Side-chain swaps in a minibinder for an archaeal phosphatase-domain protein

The target is a tyrosine specific protein phosphatases domain-containing protein from Euryarchaeota.

Target sequence: MAKQWDGLLFRRVSLPDYMIGRMYLHPMPGRFEKITQFVNELEQKNIRKIICLTGLEEISRISPDYHALIKKHHDNFHIECFPIPDFGVPDDPEAFLRLARLSSDQVKTGEAVLIHCGMGIGRTGLFGVLLLMVSGLTRKDAEFAIQSAGAGVQTNSQKEFISWAESRMDDLKK

Starting binder sequence: DALDTYRGFFEKVLSSNFPPEAKISALEAMLADFEKEGDVENDPEAREFRRRVKEAIERYEKEIQ

Modelled complex:
Amino acid sequence: MAKQWDGLLFRRVSLPDYMIGRMYLHPMPGRFEKITQFVNELEQKNIRKIICLTGLEEISRISPDYHALIKKHHDNFHIECFPIPDFGVPDDPEAFLRLARLSSDQVKTGEAVLIHCGMGIGRTGLFGVLLLMVSGLTRKDAEFAIQSAGAGVQTNSQKEFISWAESRMDDLKK
Amino acid sequence: DALDTYRGFFEKVLSSNFPPEAKISALEAMLADFEKEGDVENDPEAREFRRRVKEAIERYEKEIQ
């Protein structure tokens, strides 16, 4: 059984054997921990990619220390920002899918990626499901893996987005 | 299912080694998100879940006292 503290903050997603990297779900860094604790753990786990699904206003309100962290240059990791409205869906669905494909390729080849939003549940779950679906999992298996890590979509519009993405991927398959 | 996702997060908070202050903060934030979906009053299971979360918050508040 994973450590209870790690189970709340750094929630590892169970991945199929052909994805040799790691995928973590997390609340907004610094929200429920000191930001220095977050950075230390990030470095110990060798997580070099953060997918940040929140906008700067939301970050400054919820975690001023993370807001300050984002503004600095970091040699050891990169923060990729793709803001989604709380309880919402991406404004640019195709760009969101492209990010999911890039992230999937990174995890498939051995990289560790951390995904967060405000709580690490809804928007984080949405991206996580899409990442796994573009990686080749069925919707059912992708949703199960994300739910097992304590995340998942929260609204009907987010569920409909997954349905759109599923149909889009079916149209694109060879 | 959204309610099952919130139940899962709730159980992770309860089983964590976080100090009571951090658990309260996480549960209050979770509950605020849960109530923003807007249909809690019309779903008996959602009302019961809210009650359980609030009871847990009260217990942790007493631990701080």

All structures here are computed models, and every effect on binding is an estimate that no experiment has tested.

1. Which word fits the K12T variant's binding: stronger or weaker? Prediction: neither; about equal to the starting design. Lys12, in the binder's first helix, lies against the target's Arg11 and Ala149. The shorter threonine keeps Arg11 and trades Ala149 for Leu9, so neither lysine's reach nor its charge seems essential. Lys12 stays.

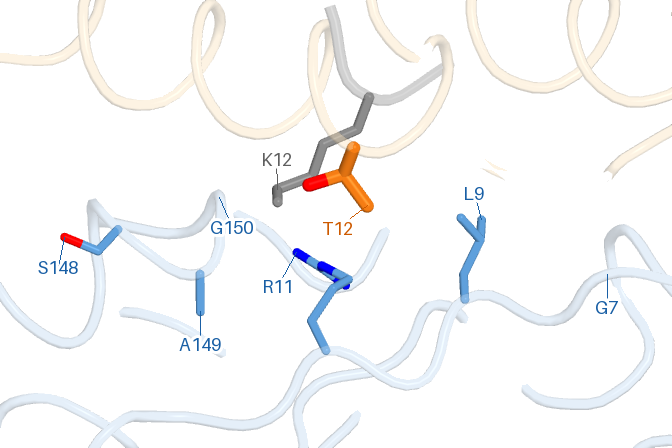
K12T near the target's Leu9, Arg11 and Ala149, with the old side chain gray, the new one orange and target residues blue. Only one of the repeated predictions is pictured each time, with dashes for its possible hydrogen bonds; the discussion ignores those that don't recur across predictions.

2. Does the T5A variant hold onto the target as well as before? Prediction: yes, and even better. Like threonine, alanine rests on the target's Ala151 and Gly152, and binder Ala2 now meets the target's Gln154. A lone methyl group may let the first helix settle more snugly against this loop, and alanine also favors helices. This becomes the best design so far.

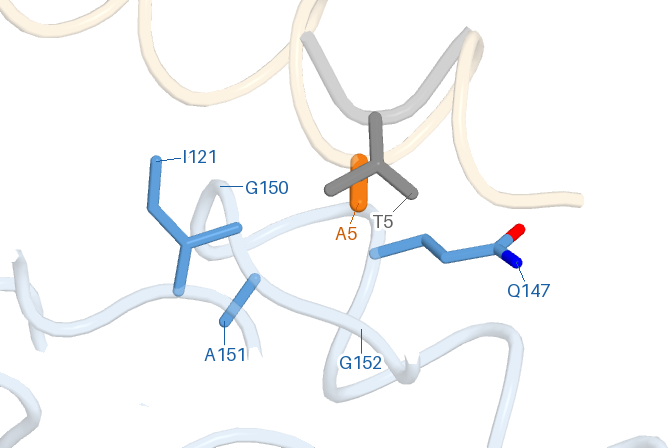
T5A beside the target's Ala151 and Gly152.

3. Is binding enhanced by Y6H+S15E? Prediction: yes, enhanced. In the first helix, His6 keeps tyrosine's contacts with the target's Ile121 and Gln154, though its hydrogen bond to Gln154 appears only in later models. Position 15 has no lasting target contact before or after. Binder Asp33 gains a hydrogen bond to the target's Gln154 and a contact with Met119, and binder Asn17 reaches the target's Asp6, while Ala2 loses its contact. The smaller ring may make room for Asp33, but neither swap can be credited alone. Both carry forward.

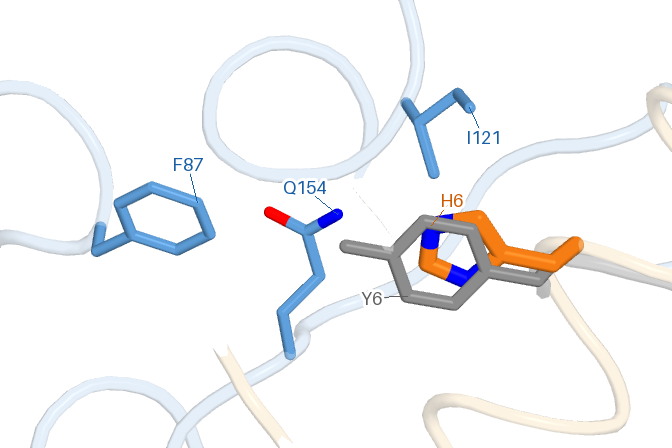
Y6H among the target's Phe87, Ile121 and Gln154.

4. What happens to affinity when D33W is introduced? Prediction: affinity falls sharply. Asp33, in the binder's second helix, touches the target's Phe87 and Met119 and hydrogen-bonds to Gln154. With tryptophan, no reliable binding arrangement emerges. The large ring probably crowds the site, and it cannot accept a hydrogen bond as aspartate does. Asp33 stays.

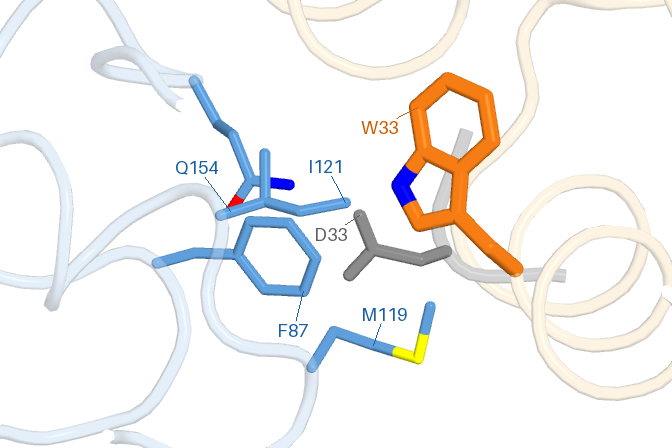
D33W with the target's Phe87, Met119 and Gln154.

5. Is A5L likely to strengthen binding? Prediction: no, it probably weakens it greatly. Leucine adds the target's Ile121 to alanine's contacts with Ala151 and Gly152. However, binder His6 loses its packing against Ile121 and Gln154, and binder Asp4 leaves the target's Gln147. The bulk seems to displace its neighbors, consistent with alanine also outdoing threonine here. Ala5 is kept.

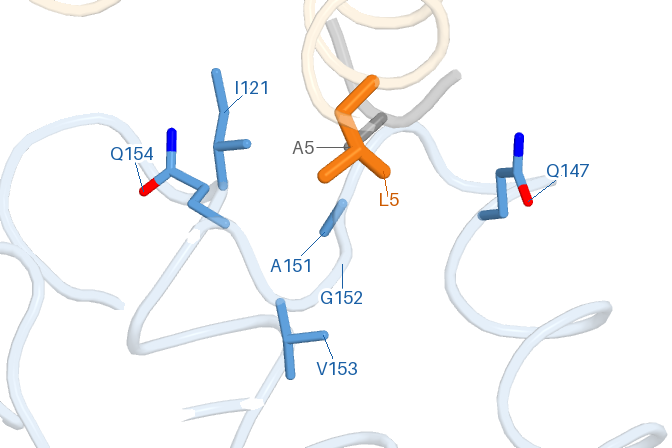
A5L beside the target's Ile121, Ala151 and Gly152.

6. Does D33R make this a weaker binder? Prediction: yes, much weaker. Binder Asp33 sits near the target's negatively charged Asp86, so a positive charge might seem helpful. Yet arginine leaves the binder without a dependable placement. As with tryptophan, the likely trouble is a large side chain replacing a compact hydrogen-bond acceptor. The swap is dropped.

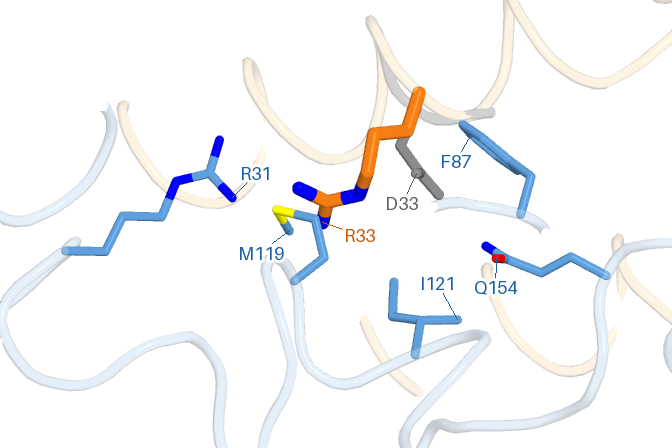
D33R laid onto the earlier design's pose, near the target's Arg31, Phe87, Met119 and Gln154.

7. Is the F18L variant's binding stronger or weaker? Prediction: stronger. Phe18, in the loop after the binder's first helix, contacts the target's Trp5 and Leu8. Leucine nestles against Leu8 and Leu9 instead, perhaps fitting this oily patch better than a rigid ring does. Binder Glu37 also gains the target's Thr155, while binder Asn17 leaves Asp6. This is now the best design so far.

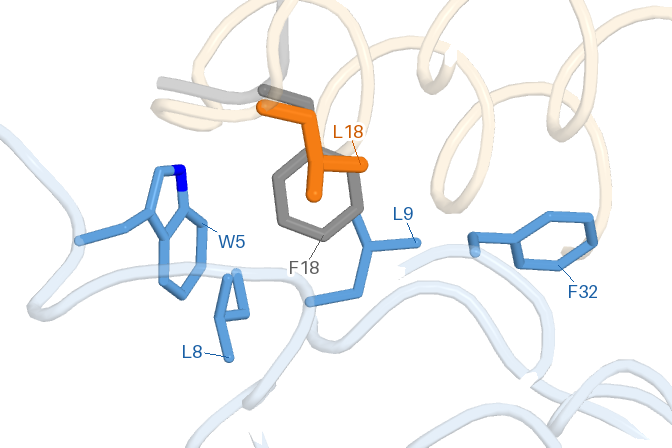
F18L with the target's Trp5, Leu8 and Leu9.

8. Does the N17D variant still grip the target as well? Prediction: yes, just as well. Both side chains at this binder loop position hydrogen-bond to the backbone of the target's Leu8, which may be why the added charge matters little. Binder Glu37 shifts from the target's Thr155 to Gln154. With no clear gain, Asn17 remains.

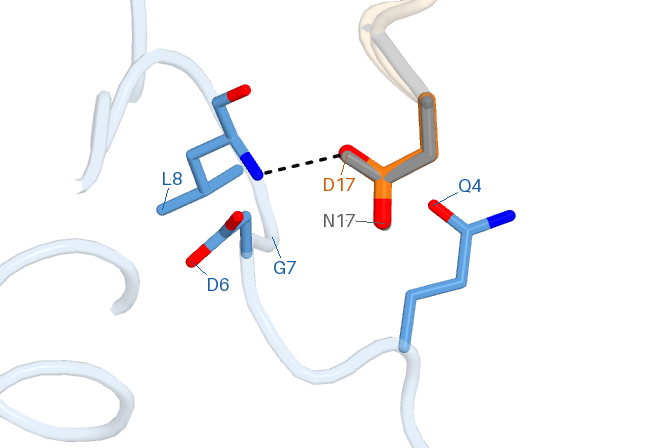
N17D near the target's Asp6, Gly7 and Leu8.

9. Does V13F enhance binding? Prediction: no, it is greatly diminished. Val13, in the binder's first helix, leans on the target's Leu9, whereas phenylalanine finds no consistent partner. Binder Leu18 and Ala22 now touch the target's Trp5, suggesting that the ring does not fit and forces a local rearrangement. Val13 stays.

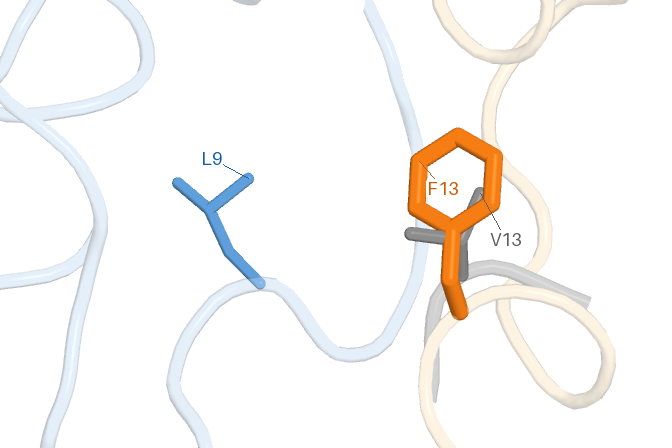
V13F with the target's Leu9.

10. What happens to affinity with K54R+E61K? Prediction: affinity holds steady. Both positions lie in the binder's third helix, without sustained target contact before or after, so even a charge reversal has little to act on. Binder Glu37 exchanges the target's Phe87 and Thr155 for Gln154, to no evident effect. Neither swap is kept.

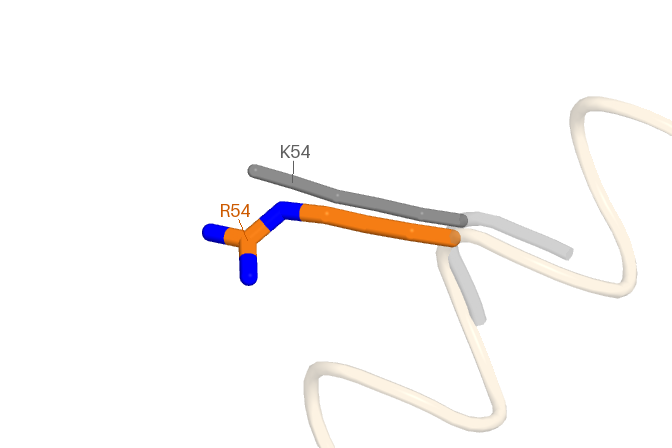
K54R, with no target residue close enough to be drawn.

11. Is E15V likely to strengthen binding? Prediction: no, probably neutral. Binder Glu15 only grazes the target's Trp5, and valine makes no regular contact, so its hydrophobic surface probably goes unused. Binder Glu37 again moves from the target's Thr155 to Gln154. Glu15 remains.

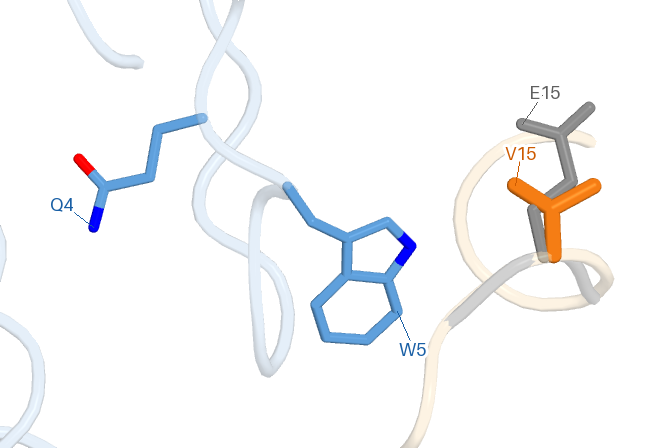
E15V near the target's Gln4 and Trp5.

12. Does A26I weaken this binder? Prediction: yes, severely. Ala26, in the binder's second helix, sits against the target's Phe32. Isoleucine could in principle suit an aromatic neighbor, but the model finds no convincing complex. Its branch right beside the backbone may clash where the helix approaches the target. Ala26 stays.

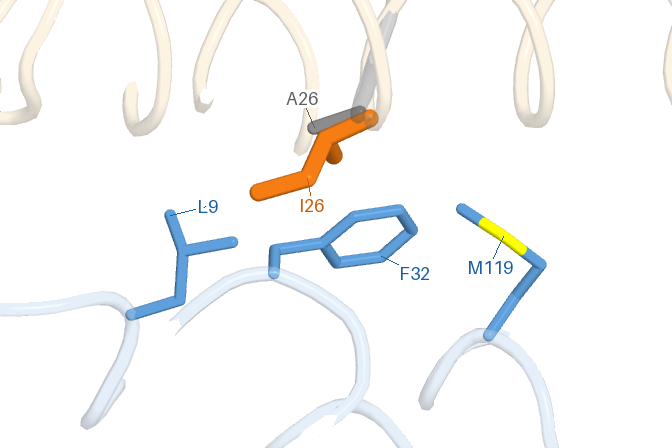
A26I laid onto the earlier design's pose, near the target's Leu9, Phe32 and Met119.

13. Stronger or weaker: which describes the F9D variant's binding? Prediction: far weaker. Phe9 reaches from the binder's first helix to the target's Arg11, Pro27, Met119 and Ile121. With aspartate, no trustworthy complex forms. Losing the ring and placing a charge in this largely hydrophobic pocket probably costs more than any attraction to Arg11 repays. Phe9 is retained.

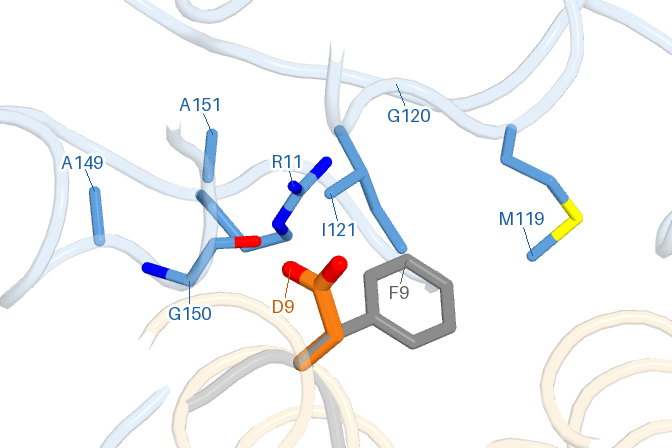
F9D laid onto the earlier design's pose, among the target's Arg11, Met119 and Ile121.

14. Does the S25A+A26V variant hold on as well as before? Prediction: no, far less well. Binder Ser25 and Ala26 both touch the target's Phe32, and the variant has no well-defined position on the target. Valine branches beside the backbone as isoleucine does, making it a suspect, but the loss of serine may also contribute. Both swaps are dropped.

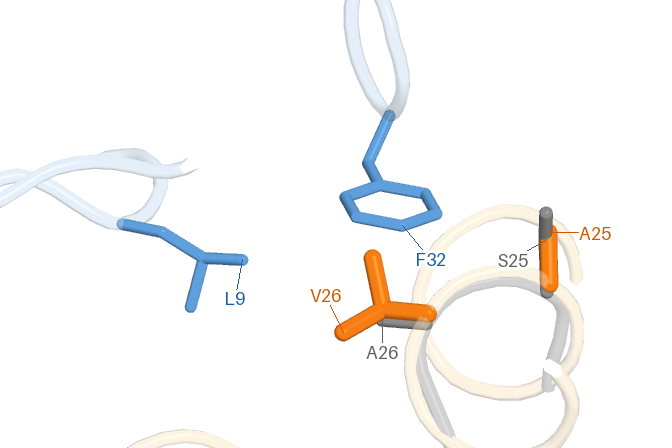
S25A+A26V laid onto the earlier design's pose, near the target's Leu9 and Phe32.

15. Is binding enhanced by A2S+E15R? Prediction: no, essentially unaltered. Binder position 2 skims the target's Val153 and Gln154 either way, and Arg15 merely brushes Lys3 and Trp5. New hydrogen bonds join binder Asp1's backbone to the target's Gln147 and binder Glu37 to Gln154. These gains may be offset as His6 loses its bond to Gln154, Ala5 leaves Gly152 and Glu37 leaves Thr155. Neither swap carries forward.

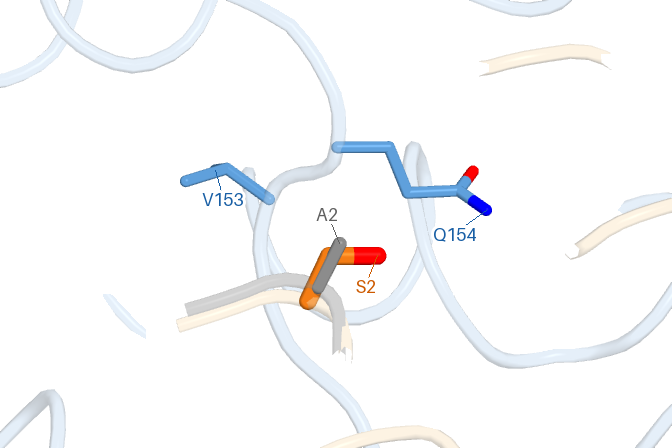
A2S beside the target's Val153 and Gln154.

16. What happens to affinity when A26K is introduced? Prediction: affinity stays about level. Lysine keeps alanine's contact with the target's Phe32 and extends to Gly7, hydrogen-bonding to its backbone. Binder Ala2, Phe9 and Ser16 gain contacts, while Phe9, Leu18 and Ser25 lose others. Size alone therefore cannot explain the earlier results at position 26: a flexible, unbranched chain can apparently thread out where a branched one cannot. Ala26 is kept.

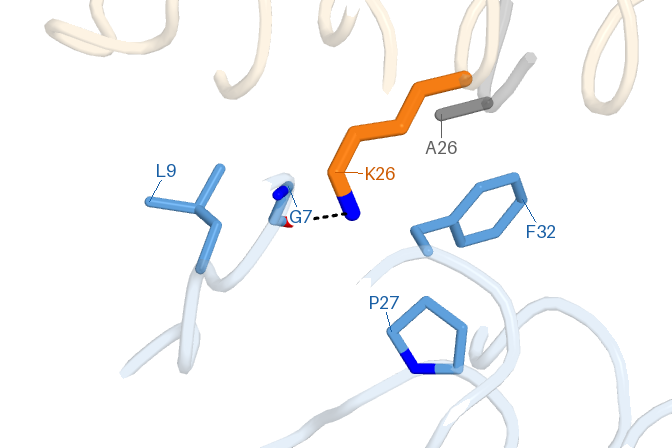
A26K with the target's Gly7 and Phe32.

The best design overall comes from trial 7 and carries T5A+Y6H+S15E+F18L. It is predicted to bind far better than the starting design, with a confidently modeled interface.

Final binder sequence: DALDAHRGFFEKVLESNLPPEAKISALEAMLADFEKEGDVENDPEAREFRRRVKEAIERYEKEIQ

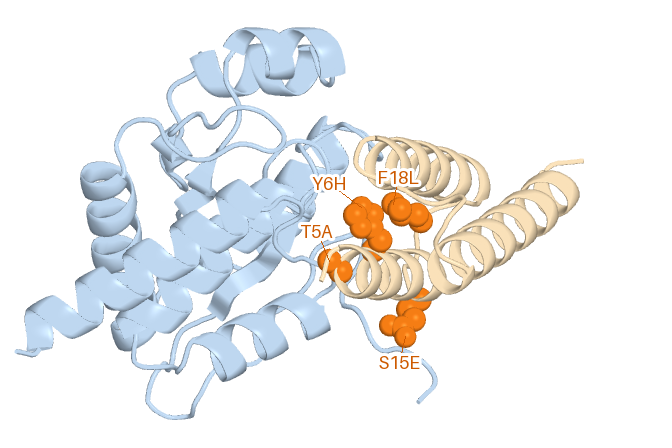
The whole final complex, with the target pale blue, the binder pale orange and side chains that differ from the start as orange spheres.

What does this target want? The predictions favor closely fitting side chains on the binder's first two helices and the loop between them. Binder Phe9 supplies a hydrophobic ring for the pocket around the target's Met119 and Ile121, and tiny Ala5 suits Ala151 and Gly152. Binder Val13 and Leu18 give moderately sized hydrophobic cover to the target's Leu8 and Leu9, while Asn17, or aspartate there, bonds to the Leu8 backbone. Binder Ser25, Ala26 and Ala29 lie against the target's Phe32, with lysine also tolerated at 26. Binder His6 and compact Asp33 share the target's Gln154, although His6 was introduced only together with Glu15.

The predictions disfavor bulk at binder positions 5, 13 and 33, aspartate at 9, and branching next to the backbone at 26. The swaps tried at 2, 12, 54 and 61, and the replacements of Glu15, make little computed difference.